# Fitting a minibinder to a DUF4351 domain-containing protein

The surface this binder covers is helical, with charged side chains at one end, glycines and an alanine along the middle, and a mix of hydrophobic residues and threonines beyond. It belongs to the target, a DUF4351 domain-containing protein from Mycobacteriales. All structures and outcomes here are computed predictions, and real binding may differ.

Target sequence: MTTAERIEARGEARGEARGLATALLQVLTFKFGRPPAWVANQVRLAPAAQVVEWTTLALSSATLEDVFTEPVVEGSASG

Starting minibinder, 67 residues in three helices: SQYYRLYRNIARNLLREGESRRVTVSILRRILDLFREAARRASPGARETIRRAVRDFRAAYEEFRRQ

In silico complex, binder last:
């Protein structure tokens, strides 16, 4: 296995994760309307397994809040 | 038909971002499998809606593969 083959395989895995995130965001938009930016950020940063879980929940949930809980930002100080 | 357009738009966005066709097909198949699993886990009230989405996704998937 060459280094180029390793880089190519890793790139395909990244594309898959990005594609799953894109798909979830479109499901959310279709069902609940455009999601807030913090939801989009969480989806794009999450590993594929988490995105799969959220997609499953989104399909069976009545509201966005059933799938995503807005984080409490108390004590999160940044200077 | 809304779900058909949703699936098609996912494919177009992936290609626009530079993903290969092979990777795009792989991602589309995985999304289809996710919706099938969701249909199995859904309450009876939601299950019909999700099964319709699966049917539309499968149709769009097969059409994309032929191209």
């Amino acid at each position: 296995m060459t280094t180029a083959e390793r880089i190519e395989a890793r790139g395909e895995a990244r594309g898959e994760a990005r594609g799953l995130a894109t798909a979830l965001l479109q499901v959310l938009t279709f069902k609940f309307g455009r999601p807030p930016a913090w939801v989009a950020n969480q989806v794009r940063l999450a590993p594929a397994a988490q995105v799969v879980e959220w997609t499953t929940l989104a399909l069976s949930s009545a509201t966005l809040e059933d799938v995503f809980t807005e984080p409490v930002v108390e004590g999160s100080a940044s200077g | 038909s809304q779900y058909y357009r949703l699936y098609r738009n996912i494919a177009r966005n992936l290609l626009r971002e530079g993903e290969s066709r092979r990777v795009t097909v792989s991602i589309l198949r995985r999304i289809l499998d996710l919706f099938r699993e969701a249909a199995r886990r859904a309450s009876p009230g939601a299950r019909e809606t999700i099964r319709r989405a699966v049917r539309d996704f499968r149709a769009a998937y097969e059409e994309f593969r032929r191209q």

Each trial makes replacements in the running best and is compared with it. Residues belong to the binder unless identified as the target's.

## Trial 1: Ser26Arg

Q: Ser26 lies in helix 2 of the starting design, which has no reliable placement on the target. Would Ser26Arg make the binder better?

A: Probably, yes, and it becomes the running best. Arg26 forms a salt bridge with target Glu16. The long, positive side chain likely supplies an anchor that serine cannot.

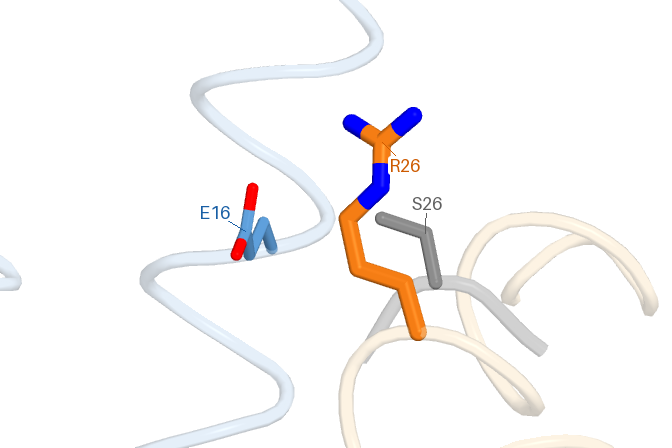
Ser26Arg beside target Glu16, with the old side chain gray, the new one orange and the target blue. Only one of the repeated predictions is pictured each time, with dashes for its possible hydrogen bonds; a bond that most other predictions lack is treated as absent in the text.

## Trial 2: Leu14Met + Leu34Met + Arg41Val

Q: Leu14 in helix 1 rests on target Gly19 and Thr22. In helix 2, Leu34 meets target Val52 and Thr55, while Arg41 grazes target Thr56. What do these replacements do to binding?

A: Predicted binding weakens, so they are dropped. The binder no longer docks convincingly. Flexible methionines may fit less snugly than leucines, though no single replacement can be blamed.

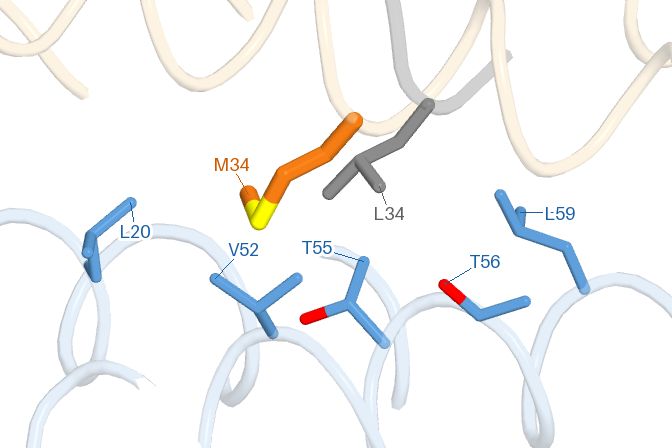
Leu34Met among target Leu20, Val52, Thr55, Thr56 and Leu59.

## Trial 3: Leu6Ala + Leu14Ala + Ala38Leu

Q: Leu6 in helix 1 lies against target Gln26 and Phe30, Leu14 against target Gly19 and Thr22, and Ala38 in helix 2 against target Leu59. Would these replacements disrupt binding?

A: Yes, severe disruption is predicted, and the running best stands. No dependable binding position emerges. The alanines probably remove useful hydrophobic contact, while Leu38 may crowd the target.

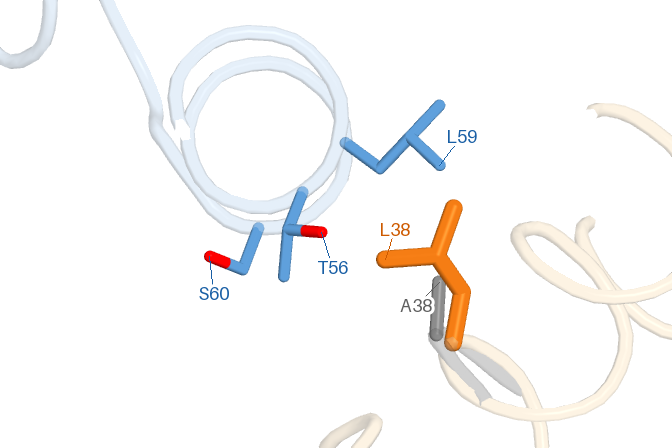
Ala38Leu, overlaid on the earlier design's pose, near target Thr56, Leu59 and Ser60.

## Trial 4: Gln2Glu + Ile27Val

Q: Gln2 in helix 1 touches target Phe30, and Ile27 in helix 2 sits over target Glu16, Gly19 and Leu20. Is the variant better, worse or equivalent?

A: It is predicted to be far better, and both replacements are kept. Each retains its partners, and Val23 now reaches target Gly15. The smaller valine may let helix 2 settle closer to the target's glycines, although Glu2 could also contribute.

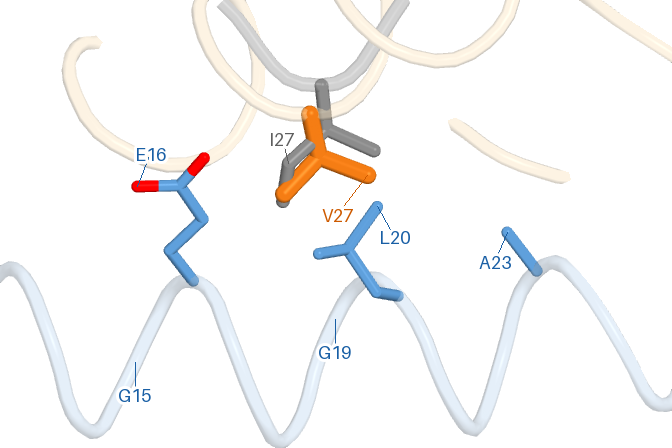
Ile27Val with target Gly15, Glu16, Gly19, Leu20 and Ala23.

## Trial 5: Glu19Leu + Val23Arg + Arg30Ile

Q: Loop residue Glu19 touches target Gly15 and pairs with target Arg18. In helix 2, Val23 meets target Glu12 and Gly15, while Arg30 pairs with target Glu16 and leans on target Leu20. Would these replacements improve the binder?

A: Probably not; it looks worse and is set aside. Arg23 gains a salt bridge and backbone hydrogen bond to target Glu12. Leu19 touches target Gly19 and Ile30 keeps target Leu20, but neither can pair with a charge. The losses may outweigh the gain.

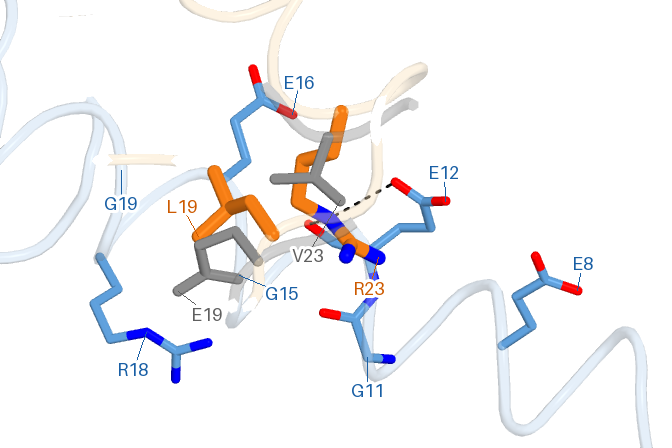
Val23Arg + Glu19Leu near target Glu12, Gly15, Glu16, Arg18 and Gly19.

## Trial 6: Leu6Lys + Glu19Lys + Val27Lys

Q: Leu6 contacts target Gln26 and Phe30, Glu19 pairs with target Arg18, and Val27 covers target Glu16, Gly19 and Leu20. How do three lysines affect binding?

A: Binding is expected to become much weaker, and they are discarded. The binder's placement turns uncertain. Lys6 and Lys27 would probably bury charge, and Lys19 may repel target Arg18.

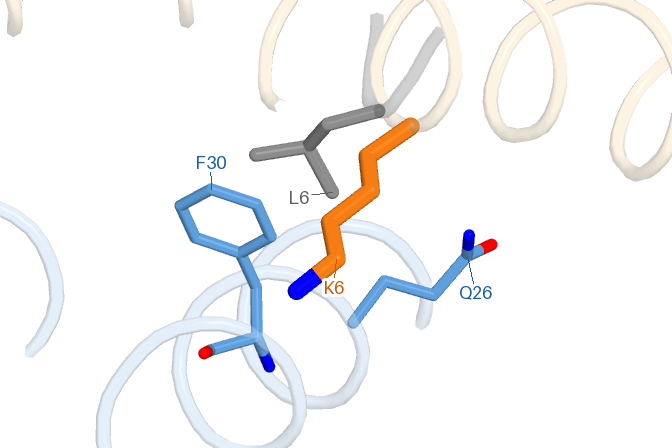
Leu6Lys, overlaid on the earlier design's pose, beside target Gln26 and Phe30.

## Trial 7: Ile10Phe + Arg30Gln + Leu34Met

Q: Ile10 in helix 1 meets target Ala23 and Gln26, Arg30 engages target Glu16 and Leu20, and Leu34 touches target Val52 and Thr55. Would these replacements disrupt binding?

A: Yes, badly, according to the prediction, so none is kept. Without a trustworthy arrangement to inspect, the plausible causes are excess bulk at position 10, lost charge at 30 and a poor fit at 34.

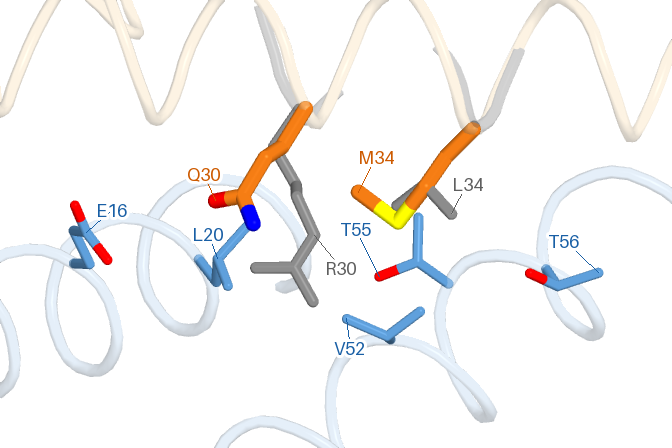
Leu34Met + Arg30Gln with target Glu16, Leu20, Val52, Thr55 and Thr56.

## Trial 8: Tyr3Phe + Arg26Trp + Phe35Val

Q: Tyr3 in helix 1 rests on target Phe30, Arg26 pairs with target Glu16, and Phe35 in helix 2 meets target Leu59. Is this variant better, worse or equivalent?

A: It is predicted to be worse, leaving the running best unchanged. Phe3 and Val35 keep their partners, and Trp26 lies against target Glu16 and Leu20. However, positions 26 and 30 both lose their salt bridges to target Glu16, a likely cost.

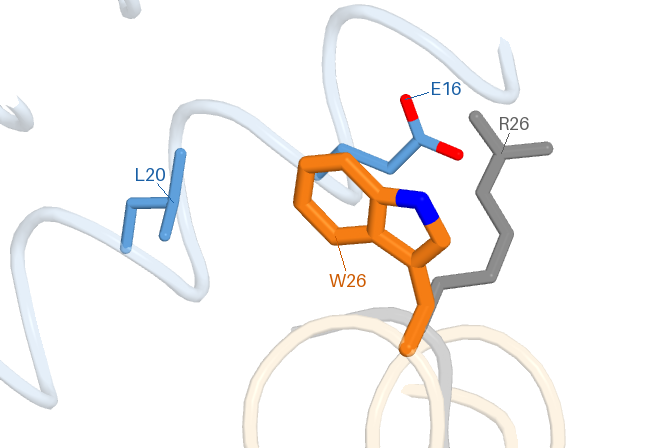
Arg26Trp beside target Glu16 and Leu20.

## Trial 9: Leu14Phe + Glu19Ala + Phe35Met

Q: Leu14 covers target Gly19 and Thr22, Glu19 meets target Gly15 and Arg18, and Phe35 touches target Leu59. Would these replacements make the binder better?

A: Probably not; it looks far worse and is dropped. The variant finds no clear seat on the target. A rigid ring at position 14 may fit poorly, though the other replacements could matter as much.

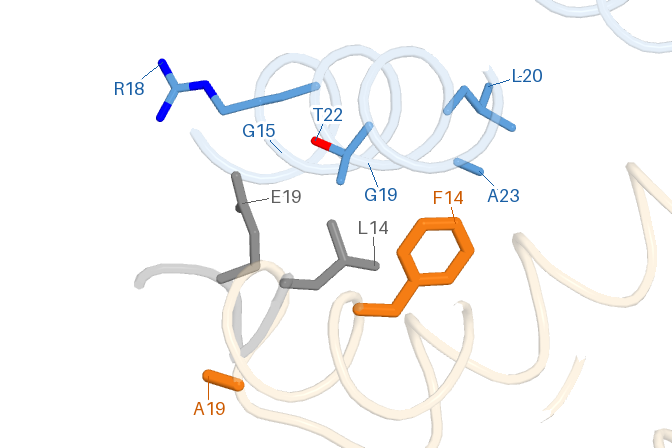
Leu14Phe + Glu19Ala near target Gly15, Arg18, Gly19 and Thr22.

## Trial 10: Ile31Leu

Q: Ile31 in helix 2 sits against target Ala23. What consequence does Ile31Leu have for binding?

A: Essentially none is predicted, so it is not adopted here. Leu31 still meets target Ala23, and Arg22 gains contact with target Glu12. Either hydrophobic isomer seems to fit.

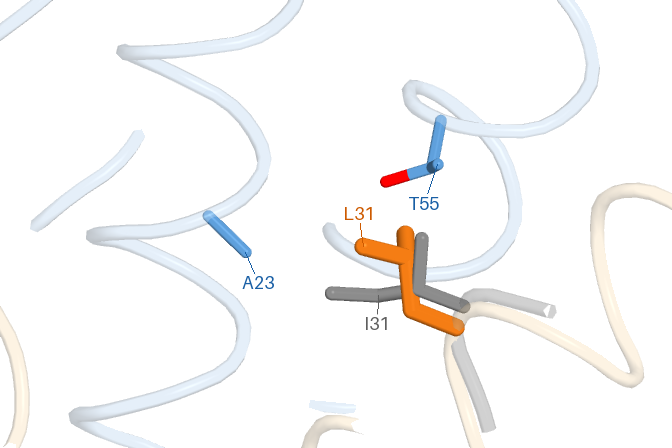
Ile31Leu with target Ala23 and Thr55.

## Trial 11: Leu34Ala

Q: Leu34 presses against target Val52 and Thr55. Would Leu34Ala disrupt binding?

A: No, it enhances predicted binding and is carried forward. Ala34 contacts target Thr55 and Thr56, and its backbone hydrogen-bonds to the latter. Val23, Phe35 and Glu37 gain contact with target Glu16, Thr55 and Thr56 respectively, although Glu17 loses a hydrogen bond to target Thr22. A small side chain apparently lets helix 2 approach more closely.

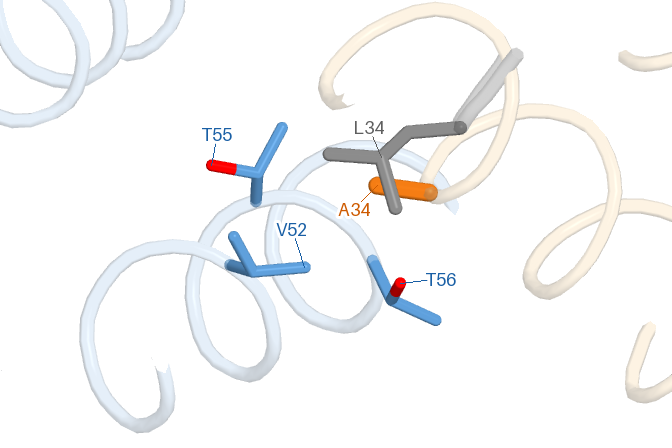
Leu34Ala beside target Val52, Thr55 and Thr56.

## Trial 12: Asn13Arg + Val25Ala + Ile31Leu

Q: Asn13 in helix 1 hydrogen-bonds to target Gln26, Val25 in helix 2 has no lasting target contact, and Ile31 meets target Ala23. Do these replacements give a better, worse or equivalent binder?

A: A better one is predicted, and it becomes the running best. Yet Arg13 only brushes target Thr22 and Gln26, Leu31 skims target Val27 and Thr55, and Ala25 stays out of the interface. These contacts do not explain the gain.

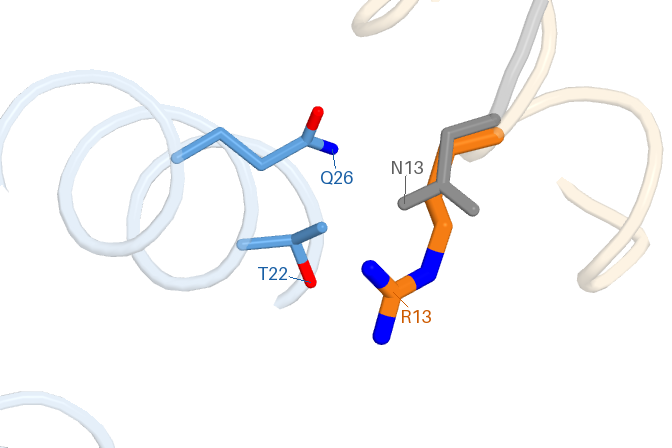
Asn13Arg near target Thr22 and Gln26.

## Trial 13: Tyr3Phe + Leu6Glu + Leu14Glu

Q: Tyr3 touches target Phe30, Leu6 target Gln26 and Phe30, and Leu14 target Gly19 and Thr22. Would these replacements improve the binder?

A: Probably not; it looks much worse and is rejected. Phe3 holds target Phe30 and Leu31 gains target Leu20, but Glu6 hardly reaches target Gln26, and Glu14 only grazes its old partners. Carboxylates likely prefer water to the surfaces the leucines cover.

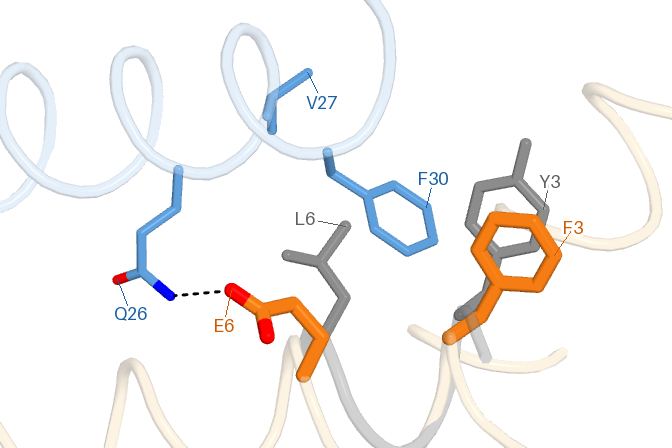
Leu6Glu + Tyr3Phe with target Gln26, Val27 and Phe30.

## Trial 14: Tyr3Trp + Val27Ile + Ala34Ser

Q: Tyr3 meets target Phe30, Val27 covers target Glu16, Gly19 and Leu20, and Ala34 engages target Thr55 and Thr56. How do these replacements affect binding?

A: Modelled binding weakens, so the running best stays. All three keep their partners, and Trp3 adds target Leu59. However, Val23, Arg26 and Phe35 lose close packing with target Gly15, Glu16 and Val27 respectively. The larger side chains may prop the helices apart.

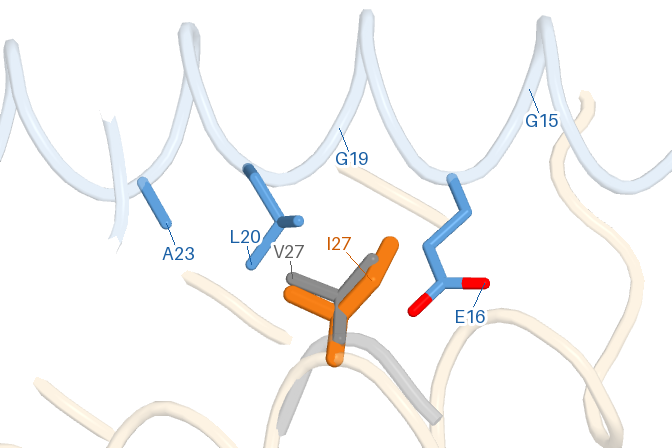
Val27Ile with target Gly15, Glu16, Gly19, Leu20 and Ala23.

## Trial 15: Glu19Gln + Ala46Lys

Q: Glu19 touches target Gly15 and forms a salt bridge with target Arg18, while Ala46 in helix 3 has no regular target partner. Would these replacements disrupt binding?

A: No, predicted binding looks undisturbed, but they are not kept. Gln19 and Lys46 hydrogen-bond to the backbones of target Gly15 and Ser60 respectively, while Val23 leaves target Gly15. The salt bridge seems dispensable, perhaps because the new bonds compensate.

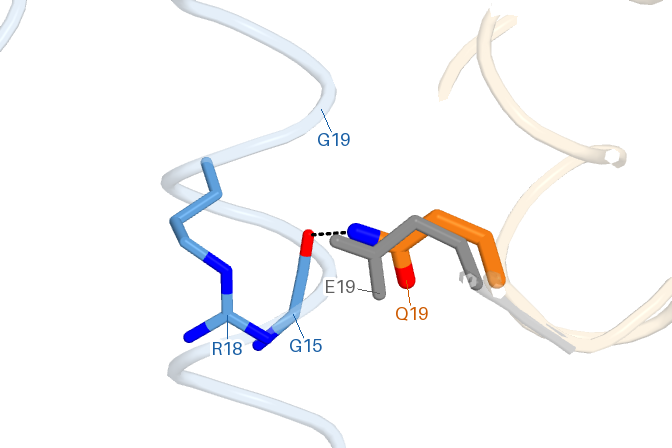
Glu19Gln beside target Gly15, Arg18 and Gly19.

## Trial 16: Asn9Leu

Q: Asn9 in helix 1 makes glancing contact with target Gln26. Is Asn9Leu better, worse or equivalent?

A: It is predicted to be about equivalent, and the running best stands. Leu9 also just skims target Gln26, perhaps too lightly to matter. Elsewhere, Ile50 in helix 3 reaches target Ser60, and Arg26 loses packing against target Glu16.

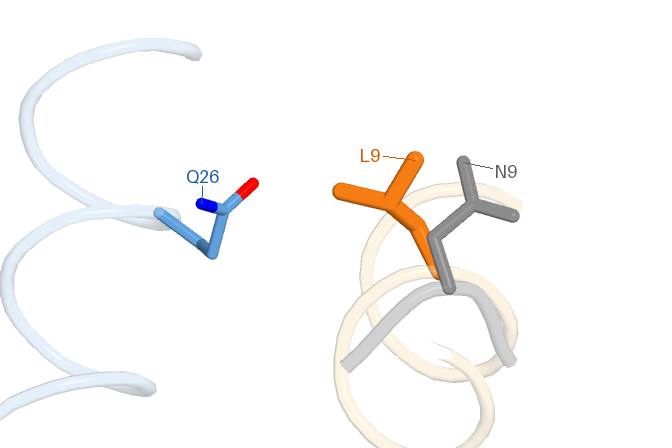
Asn9Leu next to target Gln26.

## Trial 17: Tyr7Gly + Asn9Leu + Ser43Asp

Q: Asn9 brushes target Gln26, while neither Tyr7 in helix 1 nor loop residue Ser43 consistently reaches the target. Would these replacements make the binder better?

A: Probably, yes, and all three are kept. Leu9 now rests against target Gln26, and Glu17 regains its hydrogen bond to target Thr22. Gly7 and Asp43 remain outside the interface. Since Asn9Leu alone changes little, one or both may help indirectly, perhaps by shifting helix 1.

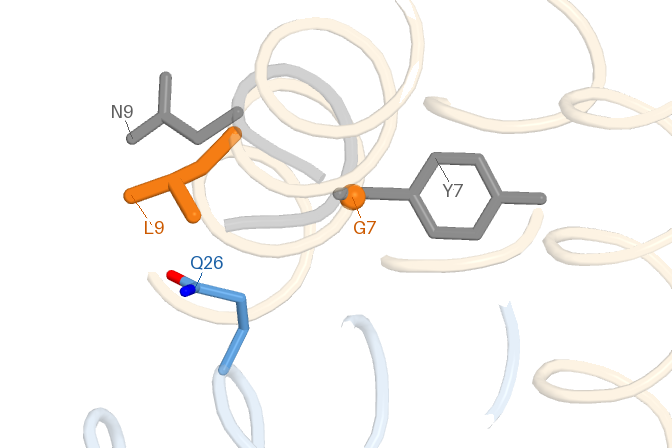
Asn9Leu + Tyr7Gly with target Gln26.

## The resulting design

The design from trial 17 is the overall best, predicted to bind far better than the start and with a confidently modelled interface. It carries Gln2Glu + Tyr7Gly + Asn9Leu + Asn13Arg + Val25Ala + Ser26Arg + Ile27Val + Ile31Leu + Leu34Ala + Ser43Asp.

Final sequence: SEYYRLGRLIARRLLREGESRRVTARVLRRLLDAFREAARRADPGARETIRRAVRDFRAAYEEFRRQ

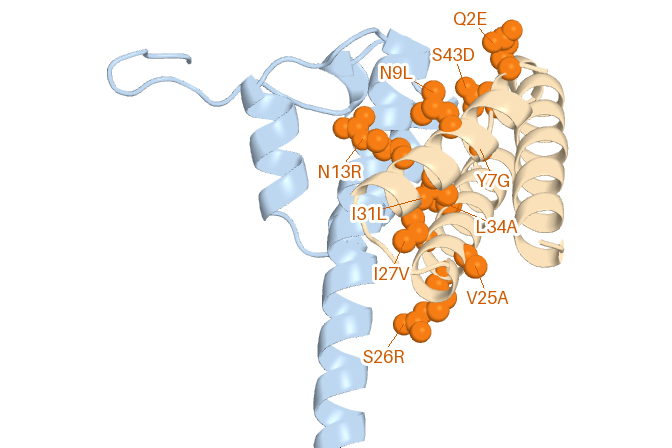
The final complex, with the target pale blue, the binder pale orange and side chains that differ from the start as orange spheres.

## What this target wants from a binder

The predictions favor positive side chains along helix 2, where Arg22, Arg26 and Arg30 engage the acidic patch of target Glu12 and Glu16, and Arg41 pairs with target Glu53. Of these, only Arg26 has its benefit isolated.

They also favor small side chains where the helices come close: alanine at 34 against target Thr55 and Thr56 and, less certainly, valine at 27 and alanine at 38. Larger hydrophobic residues cover the rest. Tyr3 and Leu6 meet target Phe30, Ile10 and Leu31 meet target Ala23, Leu14 covers target Gly19 and Thr22, and Phe35 and Ile50 meet target Leu59.

The predictions argue against charge at binder positions 6, 14 and 27, trimming Leu6 and Leu14, adding bulk at 10, 27, 34 or 38, and giving up Arg26 or Arg30. Most of these warnings come from combined replacements, so they apply more firmly to the combinations than to any one residue.